Side-chain edits in a minibinder against a DUF2141 protein

The target was a DUF2141 domain-containing protein from Planctomycetota.

Target sequence: MAIFSLKDKEGWKNGSKILLLAGLLWSVFSFRLYANDIIVTVDRFTDIENKAPVRFSICNGNECHKKKDEGYAEIEAHLIEQKEYIRKYKIQNIAPGEYSLSAYHDLNNNGKLERSAVLGIPKEPIGFSALDIAKMQRYPKWDEVKFEVRKQETSVNVHLIQRFGL

Starting minibinder: NINLTLRELLEAFIEFNQWNFDGGDSPQSIRLSNAERAAREMVAALEAGGDEAALRAQLADIARGLIDDHPELFTEQDLANLRKLVAAL

Computed backbone of the complex, before any changes:
Amino acid sequence: MAIFSLKDKEGWKNGSKILLLAGLLWSVFSFRLYANDIIVTVDRFTDIENKAPVRFSICNGNECHKKKDEGYAEIEAHLIEQKEYIRKYKIQNIAPGEYSLSAYHDLNNNGKLERSAVLGIPKEPIGFSALDIAKMQRYPKWDEVKFEVRKQETSVNVHLIQRFGL
Amino acid sequence: NINLTLRELLEAFIEFNQWNFDGGDSPQSIRLSNAERAAREMVAALEAGGDEAALRAQLADIARGLIDDHPELFTEQDLANLRKLVAAL
Repeated sequence: MAIFSLKDKEGWKNGSKILLLAGLLWSVFSFRLYANDIIVTVDRFTDIENKAPVRFSICNGNECHKKKDEGYAEIEAHLIEQKEYIRKYKIQNIAPGEYSLSAYHDLNNNGKLERSAVLGIPKEPIGFSALDIAKMQRYPKWDEVKFEVRKQETSVNVHLIQRFGL
Repeated sequence: NINLTLRELLEAFIEFNQWNFDGGDSPQSIRLSNAERAAREMVAALEAGGDEAALRAQLADIARGLIDDHPELFTEQDLANLRKLVAAL
């Protein structure tokens, strides 16, 4: 009797409506995830008269973090606030996840971190996300620099360090 | 690298080892700690009037050891920089 299949079809139709609604919610959720912003507060500038930009690179895991410069990807940031010792930057269009930012104050505005000629020792102020130290004694571990992007807007700090070592 | 003093090369090497130290007690971390300690002892020897040619040779041997024995500790750029150090000594 084909008529009792209609009740199964009504259950199928309700299941299809649930799947379509779930698909729409997932799609909206996905767009919000890819539209996330990071607000980066950078401080501890030593050359406050130098208005050259802070430049950022991003990494999404320990594997890229361990590779240092070779693992980090340059990322565009937009200055949104500047006070004497503090700048805020916005980084847009970040998917949800776990990240680390590296940053340097590009004192001569040449798009590159200045380094010494032999061992490549940084000559410009540098910093990492979430790391609050006065001096960097070693390359930081992923767990010391990582932060999570889970909301439309995530705030993180970068403290510039003029010198590596004690 | 061209006109750096031995003192400047030693200090840069100390910072390089600190930068690459992974924070563990692995054989690799022990080697980086030992290299840093040896470089600090060489600074002291230099300040006490030690033989610069001998100290340059000693630093070059340590750096070659890191390059040859433990290239996995370093990025390609770090290895290139260690080779520049050896060439400057």

All structures and outcomes here were computed, and none was confirmed by experiment.

The first trial, Phe16→Leu in the binder's first helix, was predicted to be harmful. The phenylalanine ring had rested against the target's Leu119. A smaller side chain may have covered that hydrophobic residue less well, but the variant could not be placed reliably, so this remained a guess.

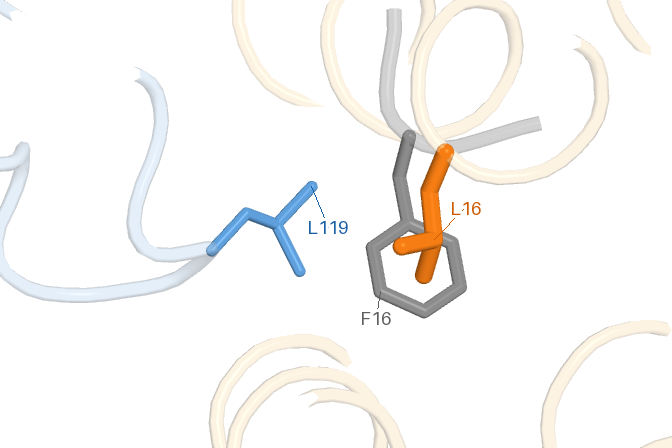
Phe16→Leu beside target Leu119, with the old side chain in gray, the new one in orange and the target in blue. Only one of the repeated predictions is pictured each time, with dashes for its possible hydrogen bonds; the discussion ignores those that don't recur across predictions.

With Gln18→Arg, in the same helix, predicted affinity rose sharply. Glutamine had only grazed target residues Gln137 to Tyr139, whereas arginine lay against Gln137 and hydrogen-bonded to it, probably thanks to its longer reach. Next door, the binder's Trp19 traded target Lys68 and Met136 for Phe128 and Arg138. This variant became the working design.

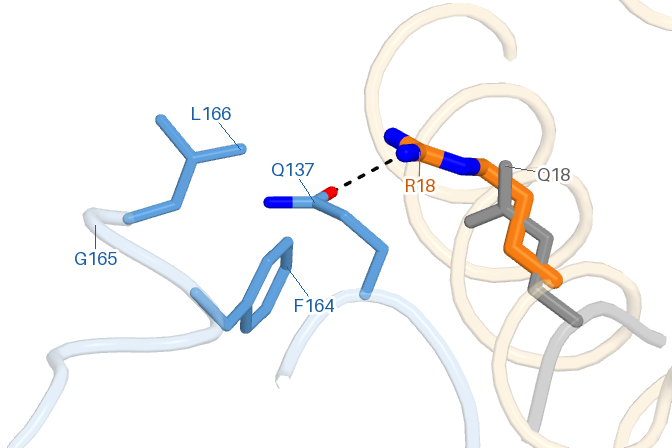
Gln18→Arg with target Gln137, Phe164, Gly165 and Leu166.

Thr75→Gln, in the loop before the fourth helix, gave a poorer predicted binder. Threonine had nestled against target Lys67 and Lys68, while glutamine made a hydrogen bond to the Lys67 backbone instead. That apparently did not offset the losses, which included a backbone hydrogen bond between binder Trp19 and target Tyr139.

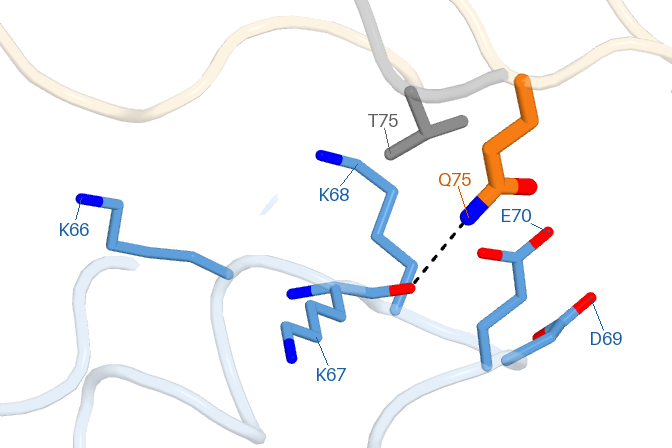
Thr75→Gln alongside target residues Lys66 to Glu70.

Arg18→Ser lowered predicted affinity. Serine still hydrogen-bonded to target Gln137, through that residue's backbone, but no longer lay against it. Together with the earlier glutamine, this suggested that the position needed length as well as a polar group, and arginine stayed.

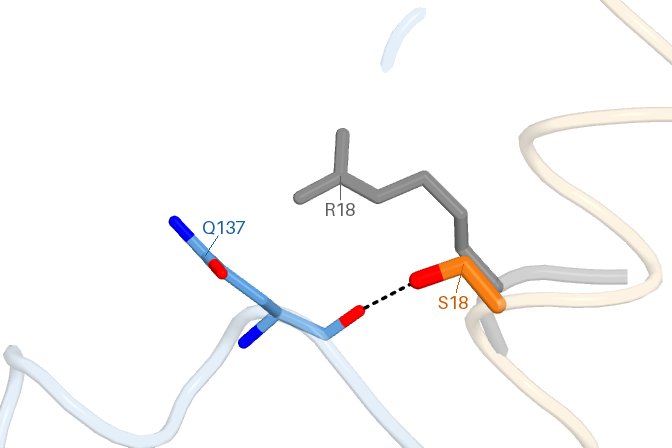
Arg18→Ser next to target Gln137.

After Val43→Ile, in the second helix, the modelled interface deteriorated. Neither side chain made lasting contact with the target. The binder's Trp19 lost touch with target Arg138 and Arg163, and its Thr75 with target Lys68, but the contacts did not show how one extra carbon led to this.

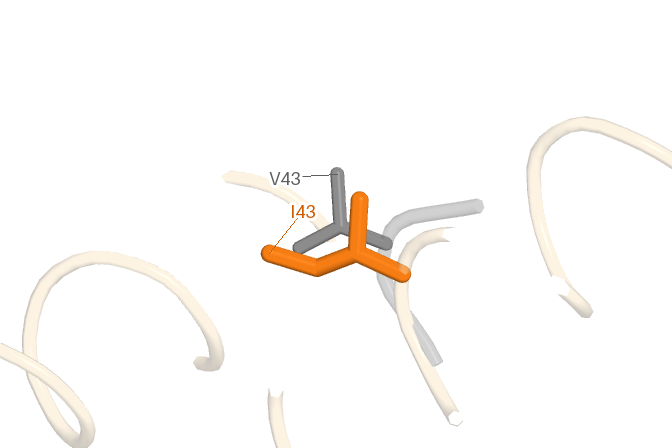
Val43→Ile, with no target residue near enough to draw.

Pairing Ser29→Asn in the second helix with Gln77→Lys in the fourth was predicted to be harmful. Position 29 stayed off the interface. At position 77, a backbone hydrogen bond to target Glu70 gave way to a salt bridge with target Asp69, but the lysine also sat near the target's positively charged Arg115. Repulsion may have outweighed the new bridge, although the edits were not tested separately.

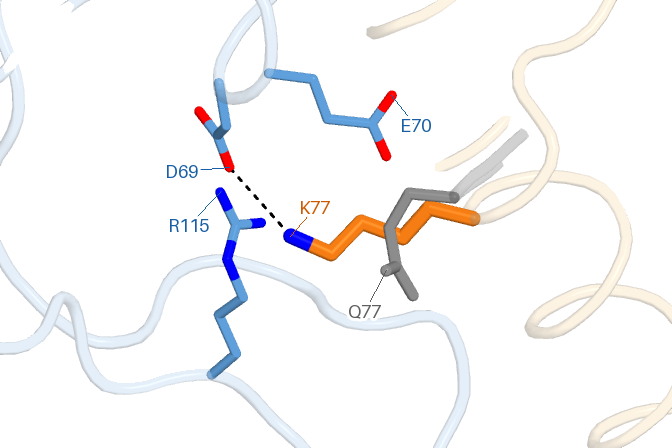
Gln77→Lys among target Asp69, Glu70 and Arg115.

Ala12→Glu, in the first helix, made a far better predicted binder. Alanine had scarcely reached target Leu119, Ile121 and Phe164. Glutamate pressed against all three and Ser116, and hydrogen-bonded to Ser116 and the Leu119 backbone. It seemed to suit this target loop twice over, with a carbon stem for the hydrophobic side chains and a carboxylate for the polar groups. The binder's Lys84 also gained a hydrogen bond to the backbone of target Ala117. Glu12 joined the working design.

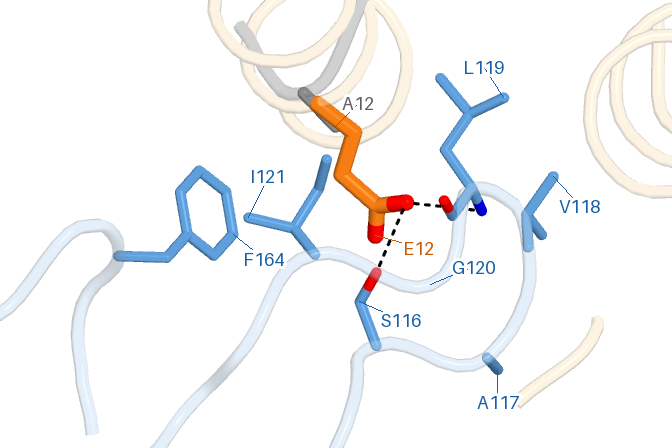
Ala12→Glu with target residues Ser116 to Ile121 and Phe164.

When Asn20→Trp in the first helix was combined with Asn81→Trp in the fourth, predicted affinity fell steeply. Asn20 had hydrogen-bonded to target Lys68, and Asn81 to the backbone of target Leu119. The tryptophans touched the same partners, and Trp81 also reached target Arg115 and Gly120, but both bonds were gone. Bulk appeared a poor substitute for well-placed amides, though neither edit could be blamed alone.

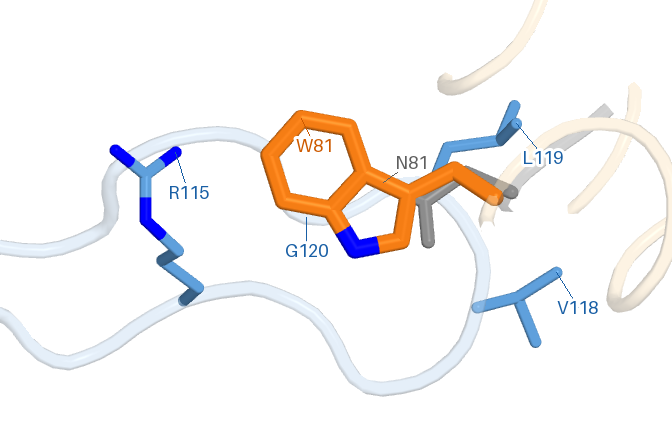
Asn81→Trp with target Arg115, Val118, Leu119 and Gly120.

Ala54→Asp in the third helix and Ala88→Leu in the fourth were together predicted to be harmless. Position 54 remained away from the target, while Leu88 reached target Val118. Other binder residues already met that valine, so further cover may have added little. Neither edit was kept.

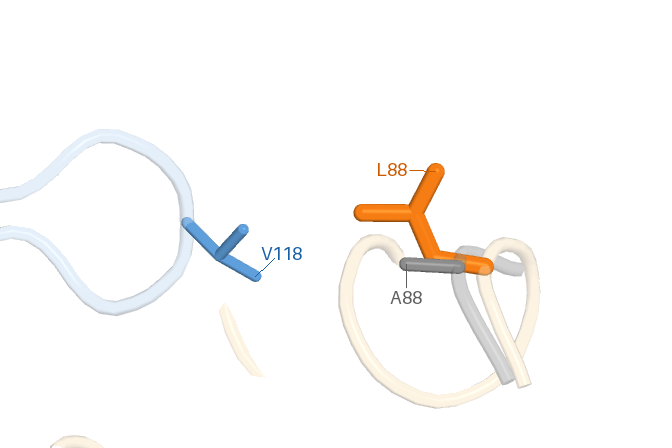
Ala88→Leu beside target Val118.

Lys84→Arg, in the fourth helix, left predicted affinity about level. Both side chains leaned on target Val118, and the hydrogen bond moved along the target backbone from Ala117 to Val118. The two long, positive residues seemed to do equivalent jobs, and lysine was retained.

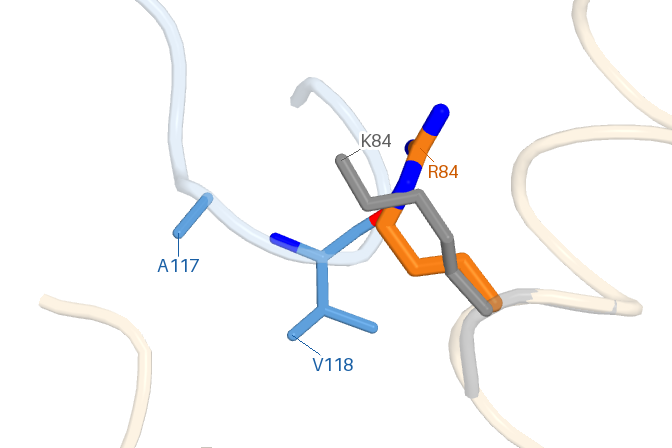
Lys84→Arg with target Ala117 and Val118.

Phe13→Leu in the first helix, made with Asn81→Ala, produced a much poorer predicted binder. Both positions still touched target Leu119, but alanine's side chain could not hydrogen-bond to its backbone. The binder's Glu12 also lost its close fit with target Ser116, Ile121 and Phe164. Removing Asn81 had again coincided with a large drop, though again a second edit clouded the cause.

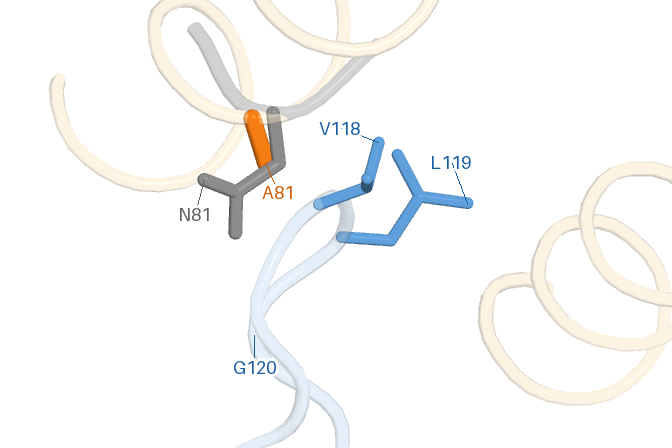
Asn81→Ala near target Val118, Leu119 and Gly120.

With Trp19→Leu, in the first helix, the modelled interface deteriorated badly. Tryptophan had spread across target Ile126, Phe128, Arg163 and the stretch from Gln137 to Pro140, with its backbone hydrogen-bonded to that of Tyr139. Leucine instead touched target Pro122 and made a backbone hydrogen bond to Lys68. It was probably too small to span the surface that the broad indole ring had covered.

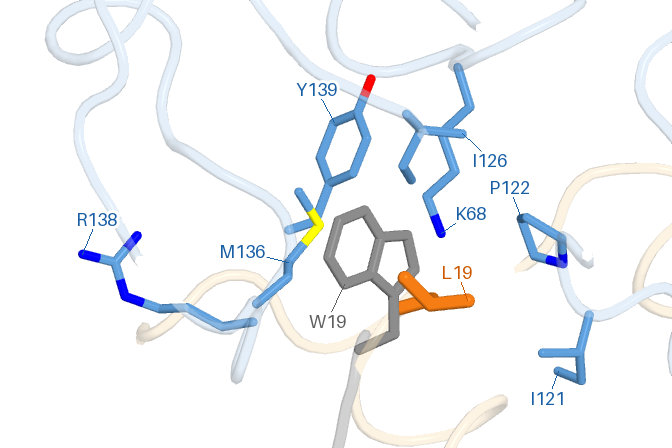
Trp19→Leu amid target residues including Lys68, Pro122, Ile126, Arg138 and Tyr139.

The combination of Phe21→Asn, in the loop after the first helix, and Asp78→Glu, in the fourth helix, was predicted to be helpful. Phenylalanine had only skimmed target Arg138, whereas Asn21 made a backbone hydrogen bond with it. Glu78 preserved the salt bridge to target Lys68 and, being a carbon longer, also lay against that lysine. Either change could have supplied the gain, and both entered the working design.

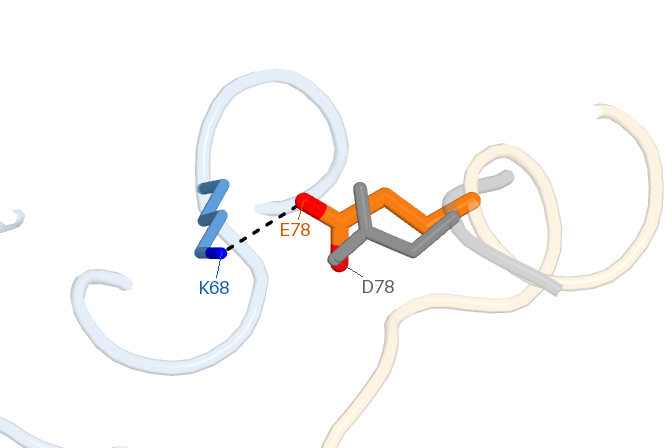
Asp78→Glu beside target Lys68.

Ile2→Val, in the binder's opening loop, made no real difference to predicted affinity and was not adopted. Neither residue engaged the target consistently. A salt bridge appeared elsewhere, between binder Asp22 and target Lys141, without evident benefit.

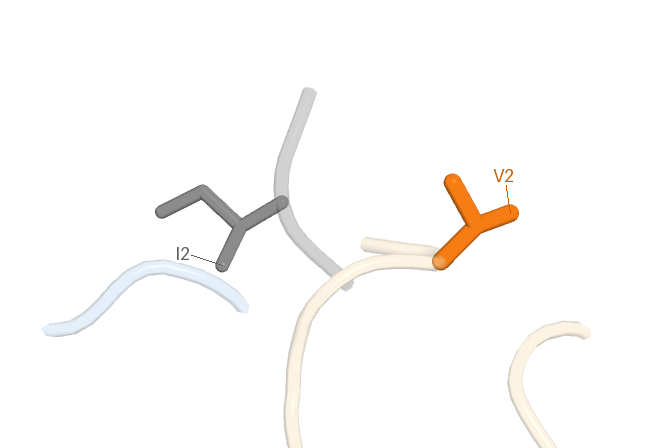
Ile2→Val, with the old binder overlaid on the new pose and no target residue close enough to show.

Asn21→Gln was predicted to be harmless, and the working design kept asparagine. Glutamine lost the backbone hydrogen bond and merely brushed target Arg138, which suggested that this bond was dispensable.

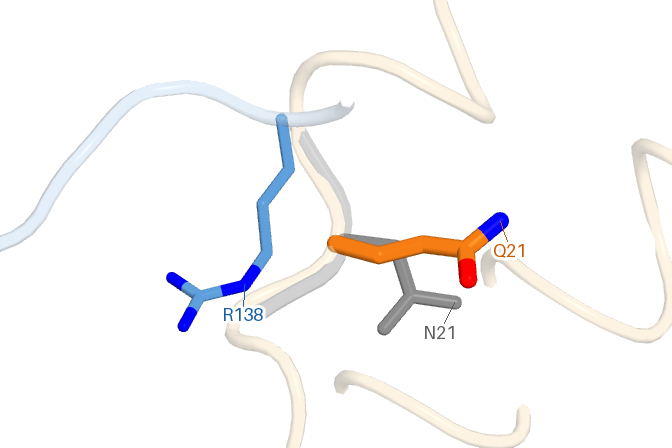
Asn21→Gln next to target Arg138.

After Ile2→Glu, the modelled interface was neither better nor worse, so isoleucine stayed. Like isoleucine and valine, glutamate found no stable partner on the target, which probably explained why even a charge was tolerated here.

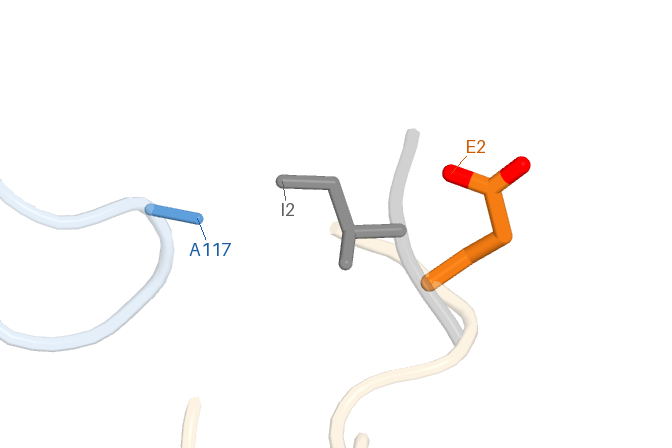
Ile2→Glu with target Ala117.

Gly23→Asp, in the loop after the first helix, left predicted affinity essentially unchanged and was not carried forward. Aspartate formed a salt bridge with target Arg138, which glycine had hardly reached. In a loop, the cost of ordering two charged side chains and stripping their water may have cancelled the attraction.

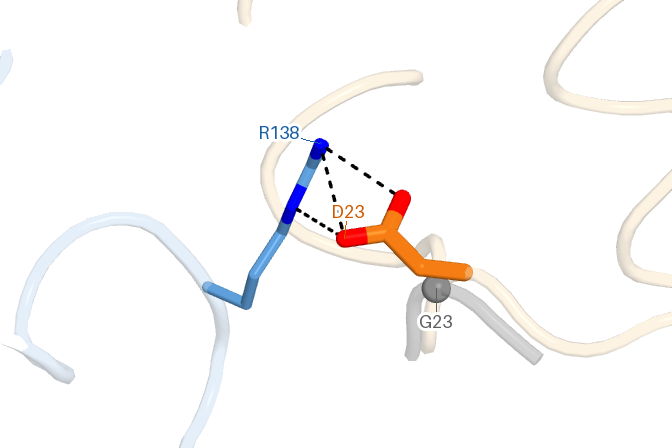
Gly23→Asp beside target Arg138.

The best design overall carried Ala12→Glu, Gln18→Arg, Phe21→Asn and Asp78→Glu. It was a far better predicted binder than the start, and its interface was modelled with confidence.

Final sequence: NINLTLRELLEEFIEFNRWNNDGGDSPQSIRLSNAERAAREMVAALEAGGDEAALRAQLADIARGLIDDHPELFTEQELANLRKLVAAL

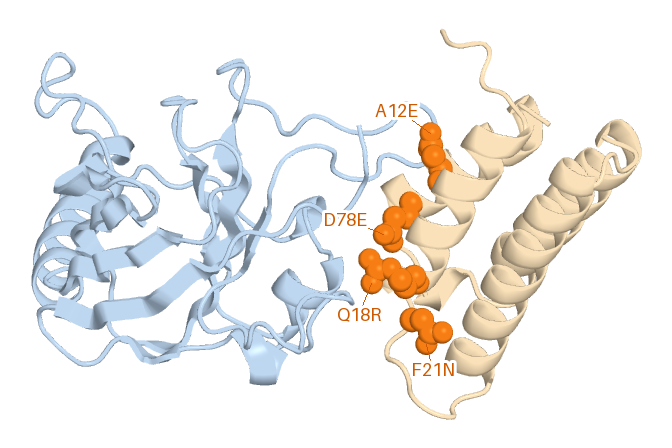
The whole final complex, with the target in pale blue, the binder in pale orange and the side chains that differ from the start as orange spheres.

Against this target, the predictions favored an interface carried by the binder's first and fourth helices. The first wanted a broad aromatic at position 19, with tryptophan spanning target Ile126, Phe128 and Tyr139, and a long polar side chain at position 18, with arginine reaching target Gln137. The target loop from Ser116 to Ile121 was best served by hydrogen bonds from the binder's Glu12 and probably Asn81, surrounded by hydrophobic cover from Phe13, Phe16 and Leu85, with either lysine or arginine at position 84. Around target Lys68, the favored design placed a small amide at position 20, a compact threonine at 75 and an acid at 78.

The predictions argued against shrinking binder positions 16, 18 or 19, lengthening Thr75, or enlarging Val43 even though it lay off the interface. Paired edits also cast doubt on replacing Asn20 or Asn81 with hydrophobic residues and on putting a positive charge near target Arg115. Extra salt bridges from the binder's loop brought no predicted gain. The largest gains came from longer side chains that both lay against the target and hydrogen-bonded to it, at positions that had previously fallen just short.